# Reshaping a minibinder against a bacterial endonuclease

The target was a bacterial endonuclease, or possibly one domain of it, and the binder was an 88-residue helical miniprotein.

Target sequence: MENLKKIKYTELNSKQKENYNFHKVASSLADYGFNSLRLNDDWQGADFIAINGDDMMKIQLKGRFTVDKKYINKEIYIAFIENDVIKLYRHDDAVAELPDNIKNSSSWSEFGGYSWGKTPKIYNSIIKEL

Starting binder: NSKSKGKREMTEKEFDELLERLKKAGASEELLEVIKEVYQQMKARGLLNLALVVIAKILKSAAKDEKYSDETVQKFRKVLIEAFEKFQ

The site combined target strand residues (N35 to R38, I49, I51, M56 and K58) with the loops around W43, D54 and K74. The binder met it mainly through its second and third helices. Every structure here was modelled, and every rise, fall or tie in rank was a computational estimate, with nothing measured.

## Q41K and R45F

Binder Q41 and R45 both lay against target L37, hydrogen bonding to the backbones of target R38 and S36, respectively. With lysine and phenylalanine in their places, the variant ranked lower than the start. K41 kept the glutamine's contacts, while F45 rested on target N35 and L37 without the S36 bond. A phenyl ring cannot satisfy an exposed strand backbone, which may explain the drop.

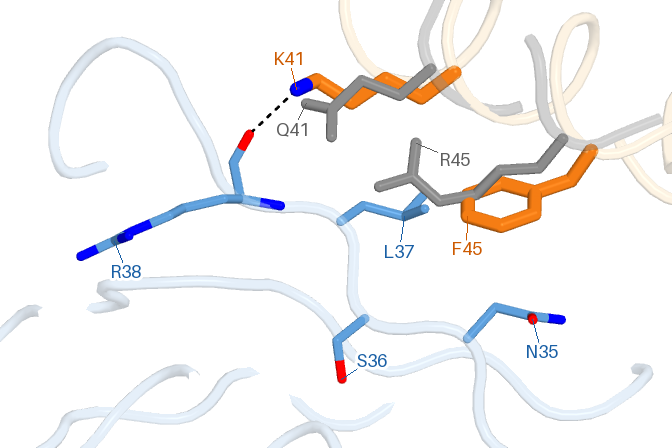
Q41K and R45F beside target N35 to R38, with old side chains in gray, new ones in orange and target residues in blue. Only one of the repeated predictions is pictured each time, with dashes for its possible hydrogen bonds; the text counts only contacts that most of the models share.

## V34F and I58V

Binder V34 and I58 both packed against target W43. Enlarging one and trimming the other lowered the rank. Both replacements still touched the tryptophan, and F34 also reached target L39, so the contacts offered no clear explanation.

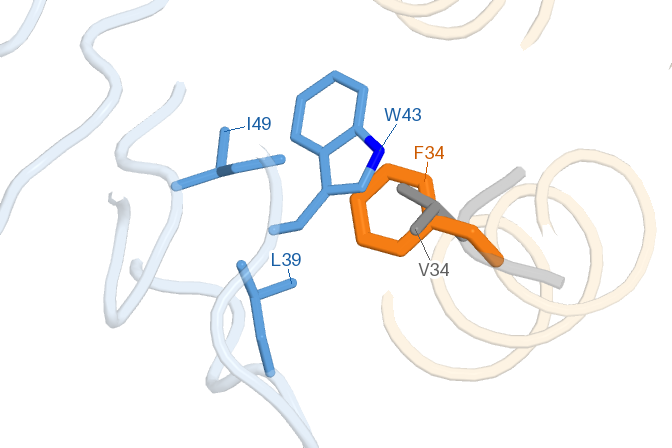
V34F with target L39, W43 and I49.

## L31Y, K57E and I58V

Binder L31 grazed target W43 and I58 packed on it, while K57 lay along target D54 and M56 and bonded to the D54 backbone. This variant ranked far lower, and its placement on the target was uncertain. Glutamate beside D54 could have been repulsive, though the other mutations might also have contributed.

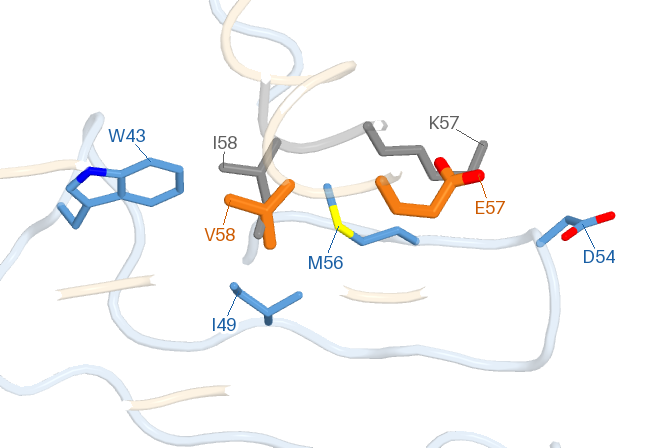
K57E and I58V with target W43, I49, D54 and M56.

## E37Y, L47N and V53Y

Binder E37 touched target L39 and hydrogen bonded to N40, including its backbone; binder L47 covered target N35, and V53 met target D54. The rank fell steeply. Y37 lay on target L37 and L39 without the N40 bonds, N47 had no lasting partner, and Y53 only brushed D54. Binder Q41 and R45 also lost their backbone bonds, suggesting that the second helix had slipped along the strand.

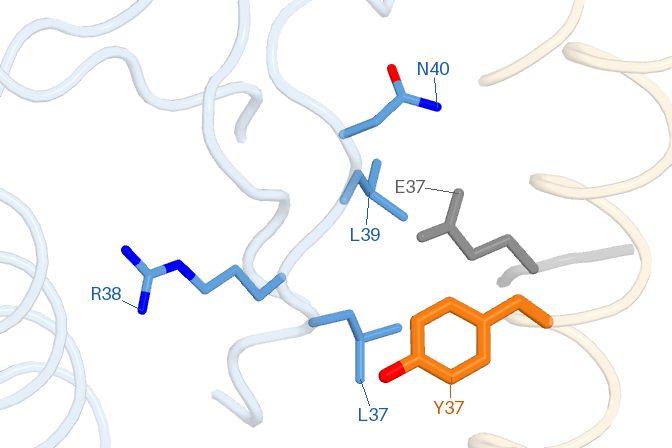
E37Y with target L37 to N40.

## E30Y and Q41Y

Binder E30 skimmed target D42 and W43, and Q41 held the target R38 backbone. Tyrosines at both positions ranked far below the running best, still the start. No reliable binding mode emerged. Glutamine's amide may have been hard to replace with a ring, but neither mutation was tested alone.

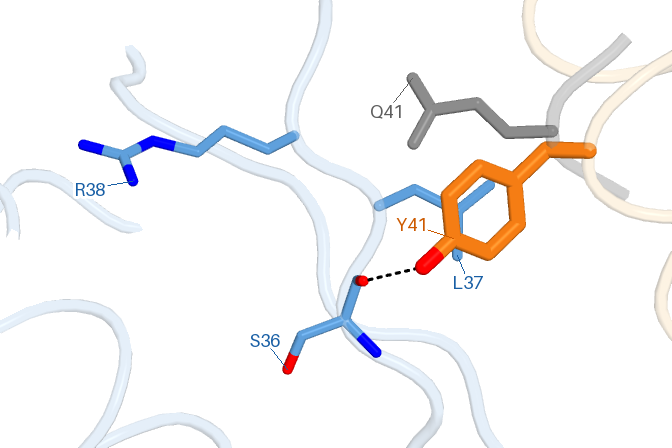
Q41Y with target S36, L37 and R38.

## V34A, L50D and K64I

Binder V34 sat on target W43, L50 sat on target G53, and K64 formed a salt bridge with target E75. The three mutations together ranked lower. A34 and D50 kept their partners, but I64 only grazed target N73 to E75, and binder S61 lost its backbone bond to target Q44. Removing the charge pair was one plausible cost.

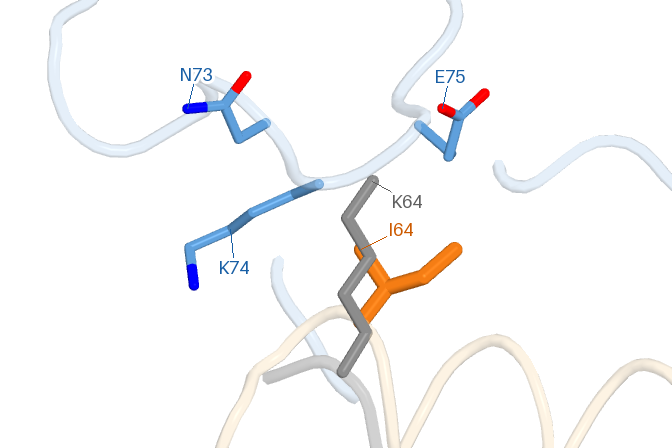
K64I with target N73, K74 and E75.

## K3R, L31K and L50V

Binder K3 had no persistent target contact, L31 was at the margin of target W43, and L50 rested on target G53. A lower rank followed. R3 stayed unengaged, K31 brushed target W43 and Q44, and V50 still met G53. Binder S61 again lost its backbone bond to Q44, although nothing showed which mutation was responsible.

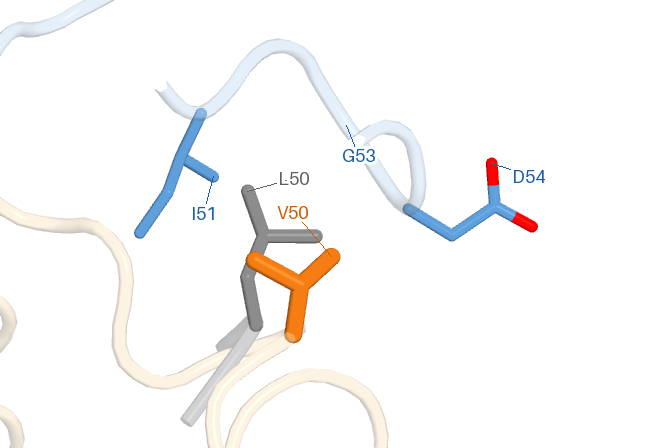
L50V with target I51, G53 and D54.

## S4N, R45Q and V53T

Binder S4 had no stable partner, R45 bonded to the target S36 backbone and lay on target L37, and V53 packed on target D54. This variant ranked higher and became the running best, carrying all three mutations forward.

Q45 preserved the S36 bond with a shorter, neutral side chain, while N4 and T53 lightly touched target G53 and D54, respectively. Elsewhere, binder K3 met G53 and paired with target D55, and binder K7 paired with D54. Those salt bridges may have helped, but the credit could not be divided.

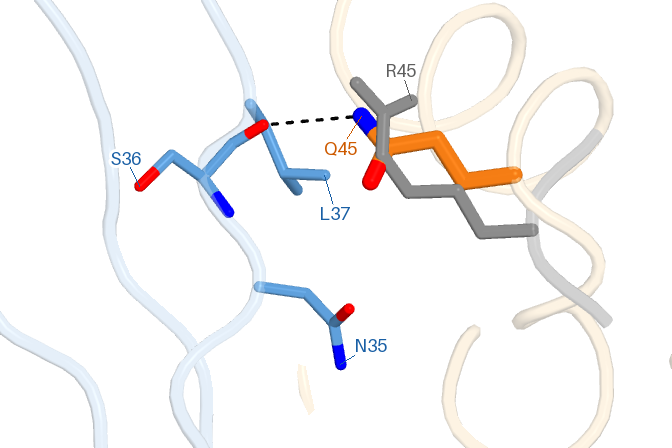
R45Q with target N35, S36 and L37.

## V34Y, Q41Y and L47R

Binder V34, Q41 and L47 contacted target W43, the L37–R38 strand segment and N35, respectively. Larger residues at all three ranked far lower, and the model found no convincing placement. The added bulk may have kept the helices from seating.

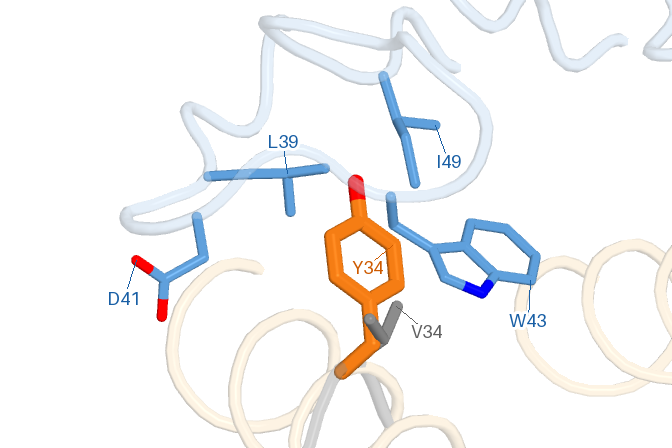
V34Y with target L39, D41, W43 and I49, the variant overlaid on the earlier design's pose.

## V34I and L47M

Binder V34 rested on target W43 and L47 on target N35. These substitutions left the rank essentially unchanged, and they were not kept. I34 held W43 and M47 reached target I51 as well as N35, while binder M42 lost touch with target L37. Both positions seemed to tolerate modest aliphatic changes.

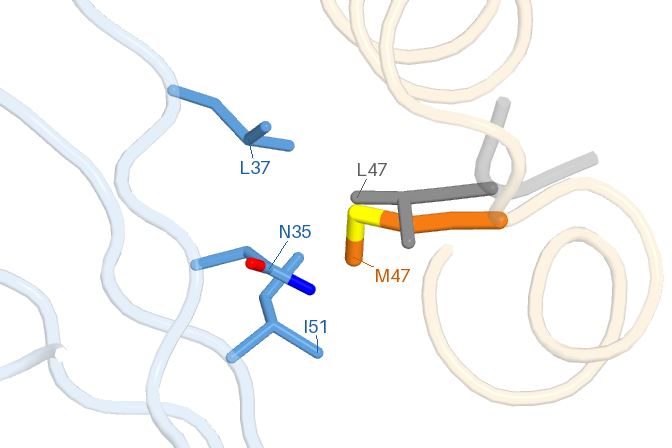
L47M with target N35, L37 and I51.

## K3Q, Q41F and S61N

Binder K3 paired with target D55, Q41 bonded to the target R38 backbone, and S61 hydrogen bonded to target Q44 and K58. The variant fell far below the running best. Q3 disengaged, and N61 held K58 but not Q44. F41 spread over target N35, S36, L37 and I51, but the backbone bonds from binder positions 41 and 45 disappeared. The wider packing apparently did not make up for the lost polar contacts.

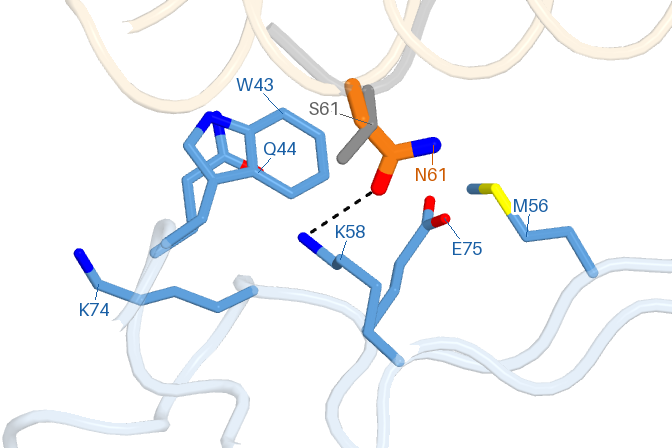
S61N with target W43, Q44, M56, K58, K74 and E75.

## E30H, E37Q and D65H

Binder E30 packed on target W43, E37 on target N40, and D65 on target Q44, with a salt bridge to target K74. Replacing all three acids raised the rank, and this became the running best.

H30 stayed on W43 and bonded to the target D42 backbone, Q37 bonded to the N40 backbone, and H65 lay on Q44 and K74 while bonding to the target N73 backbone. Binder E66 also gained a bond to Q44. Unlike carboxylates, these side chains can donate hydrogen bonds, and less negative charge probably suited the target's D41 and D42. The improvement came despite losing the K74 salt bridge and the one between binder K7 and target D54.

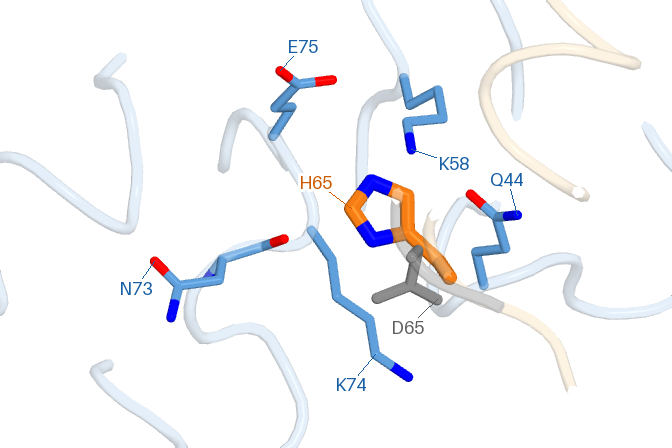
D65H with target Q44, K58, N73, K74 and E75.

## K3E, L50K and E66K

By now binder K3 had no regular contact, L50 only skimmed target I51 and G53, and E66 hydrogen bonded to target W43 and Q44. This combination ranked lower. None of the new residues engaged the target consistently. Lysine cannot accept hydrogen bonds as glutamate does, making position 66 a likely contributor.

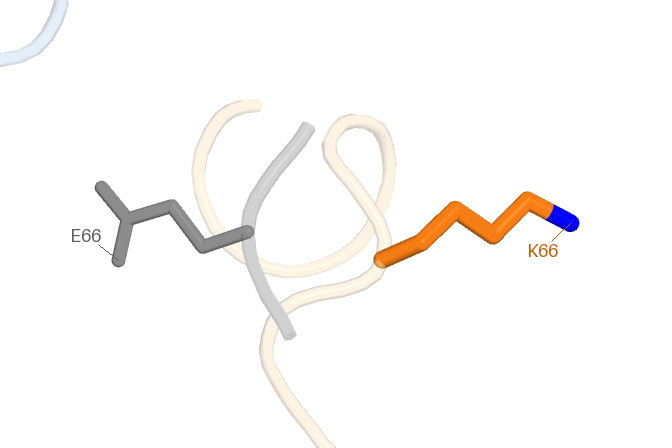
E66K with the old binder overlaid on the new pose and no target residue near enough to draw.

## L47F, K57G and S61M

Binder L47 covered target N35, K57 lay along target D54 and M56, and S61 touched target W43 while bonding to Q44 and K58. The rank dropped sharply. F47 added target L37, but G57 scarcely reached M56. M61 packed on target W43, K58 and E75, retaining only its backbone bond to Q44. Lost serine bonds, lost packing and glycine's tendency to weaken helices could all have mattered.

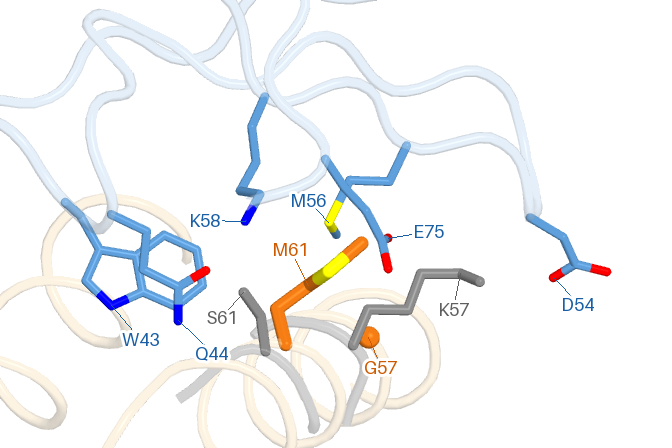
S61M and K57G with target W43, Q44, D54, M56, K58 and E75.

## Q41W, K64R and H65P

Binder Q41 bonded to the target R38 backbone, K64 paired with target E75, and H65 bonded to the target N73 backbone. This variant ranked far lower. W41 covered target N35, L37 and I51 without the bond, R64 sat near the like-charged target K74, and P65 lost contact. Binder H30 and Q37 also lost their backbone bonds, suggesting a broad disturbance from the large ring, the helix-breaking proline or both.

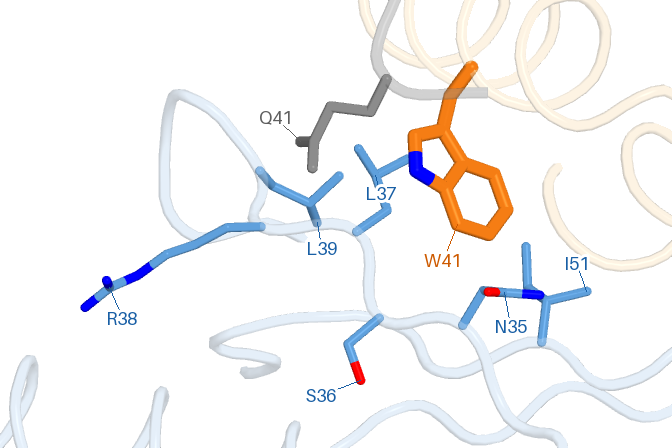
Q41W with target N35 to L39 and I51.

## L47R, V54R and E66V

Binder L47 and V54 packed on target N35 and I51, respectively, and E66 bonded to target W43 and Q44. The result was a far lower rank, with no trustworthy pose. A long, charged arginine was probably a poor match for hydrophobic I51, though all three mutations remained suspects.

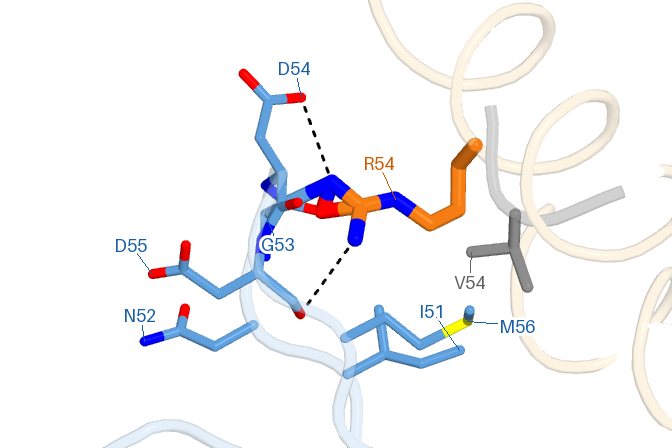
V54R with target I51 to M56.

## A62K and K64E

Binder A62 lightly touched target W43 and Q44, and K64 formed the salt bridge with target E75. The pair ranked below the running best. K62 brushed target N73, and E64 bonded to W43 in place of the bridge. Binder H30 and S61 both came off W43, so the charge reversal or the added bulk may have shifted the binder.

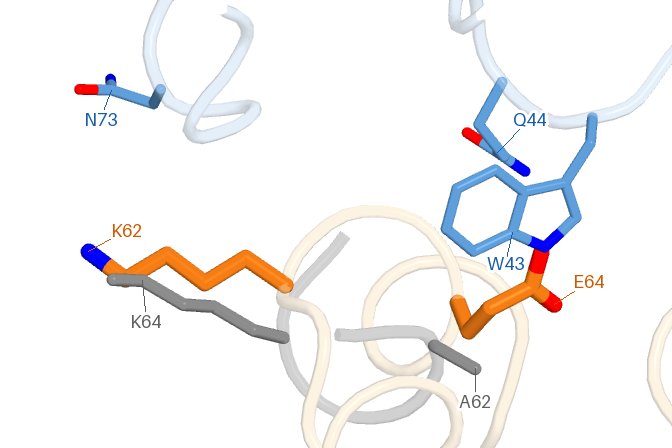
K64E and A62K with target W43, Q44 and N73, the old binder overlaid on the new pose.

## L50Q and K57L

Binder L50 was peripheral to target I51 and G53, while K57 packed on target D54 and M56 and bonded to the D54 backbone. The variant ranked higher and took over as the running best. Q50 remained peripheral, and L57 kept the packing without the bond. Leucine suits a methionine neighbor and glutamine an exposed edge, but either explanation was only an inference.

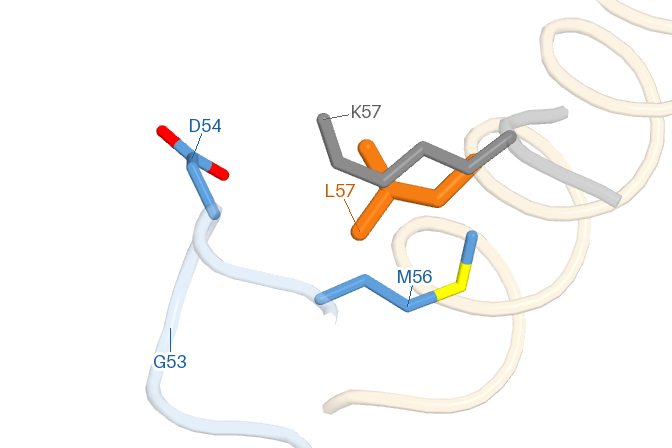
K57L with target G53, D54 and M56.

## The best design

The overall best carried S4N, E30H, E37Q, R45Q, L50Q, V53T, K57L and D65H. It ranked far higher than the start, with a confidently predicted interface.

Final binder: NSKNKGKREMTEKEFDELLERLKKAGASEHLLEVIKQVYQQMKAQGLLNQALTVIALILKSAAKHEKYSDETVQKFRKVLIEAFEKFQ

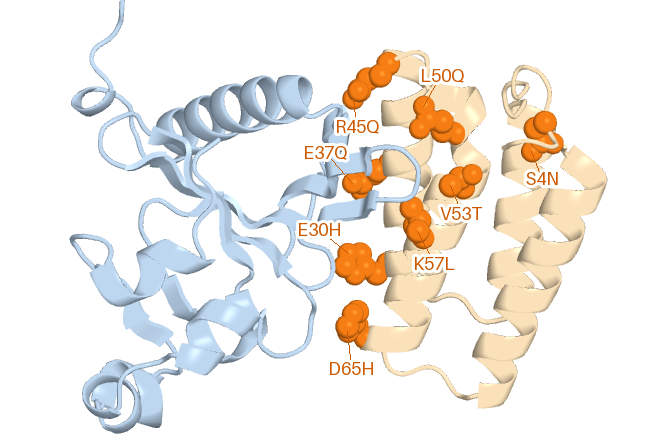
The final complex, with the target in pale blue, the binder in pale orange and the changed side chains as orange spheres.

## What this target wants

The predictions favored aliphatic side chains over the target's hydrophobic surface: binder V34 and I58 on target W43, M42 on L37, V54 on I51 and L57 on M56, with leucine or methionine at binder position 47 over target N35. Around these, they favored neutral hydrogen-bond donors facing the target backbone: binder H30 at target D42, Q37 at N40, Q45 at S36 and H65 at N73. Glutamine was also preferred at binder position 41, against target L37. Near the end of the third helix, they favored keeping binder S61 for target Q44 and K58, K64 for target E75, and E66 for target W43 and Q44.

The predictions disfavored variants with aromatics at binder positions 34 or 41, arginine at 47 or 54, glutamate or glycine at 57, larger residues at 61, or any tested replacement of K64. Because mutations always came in groups, these were patterns across variants, with no single residue's effect isolated.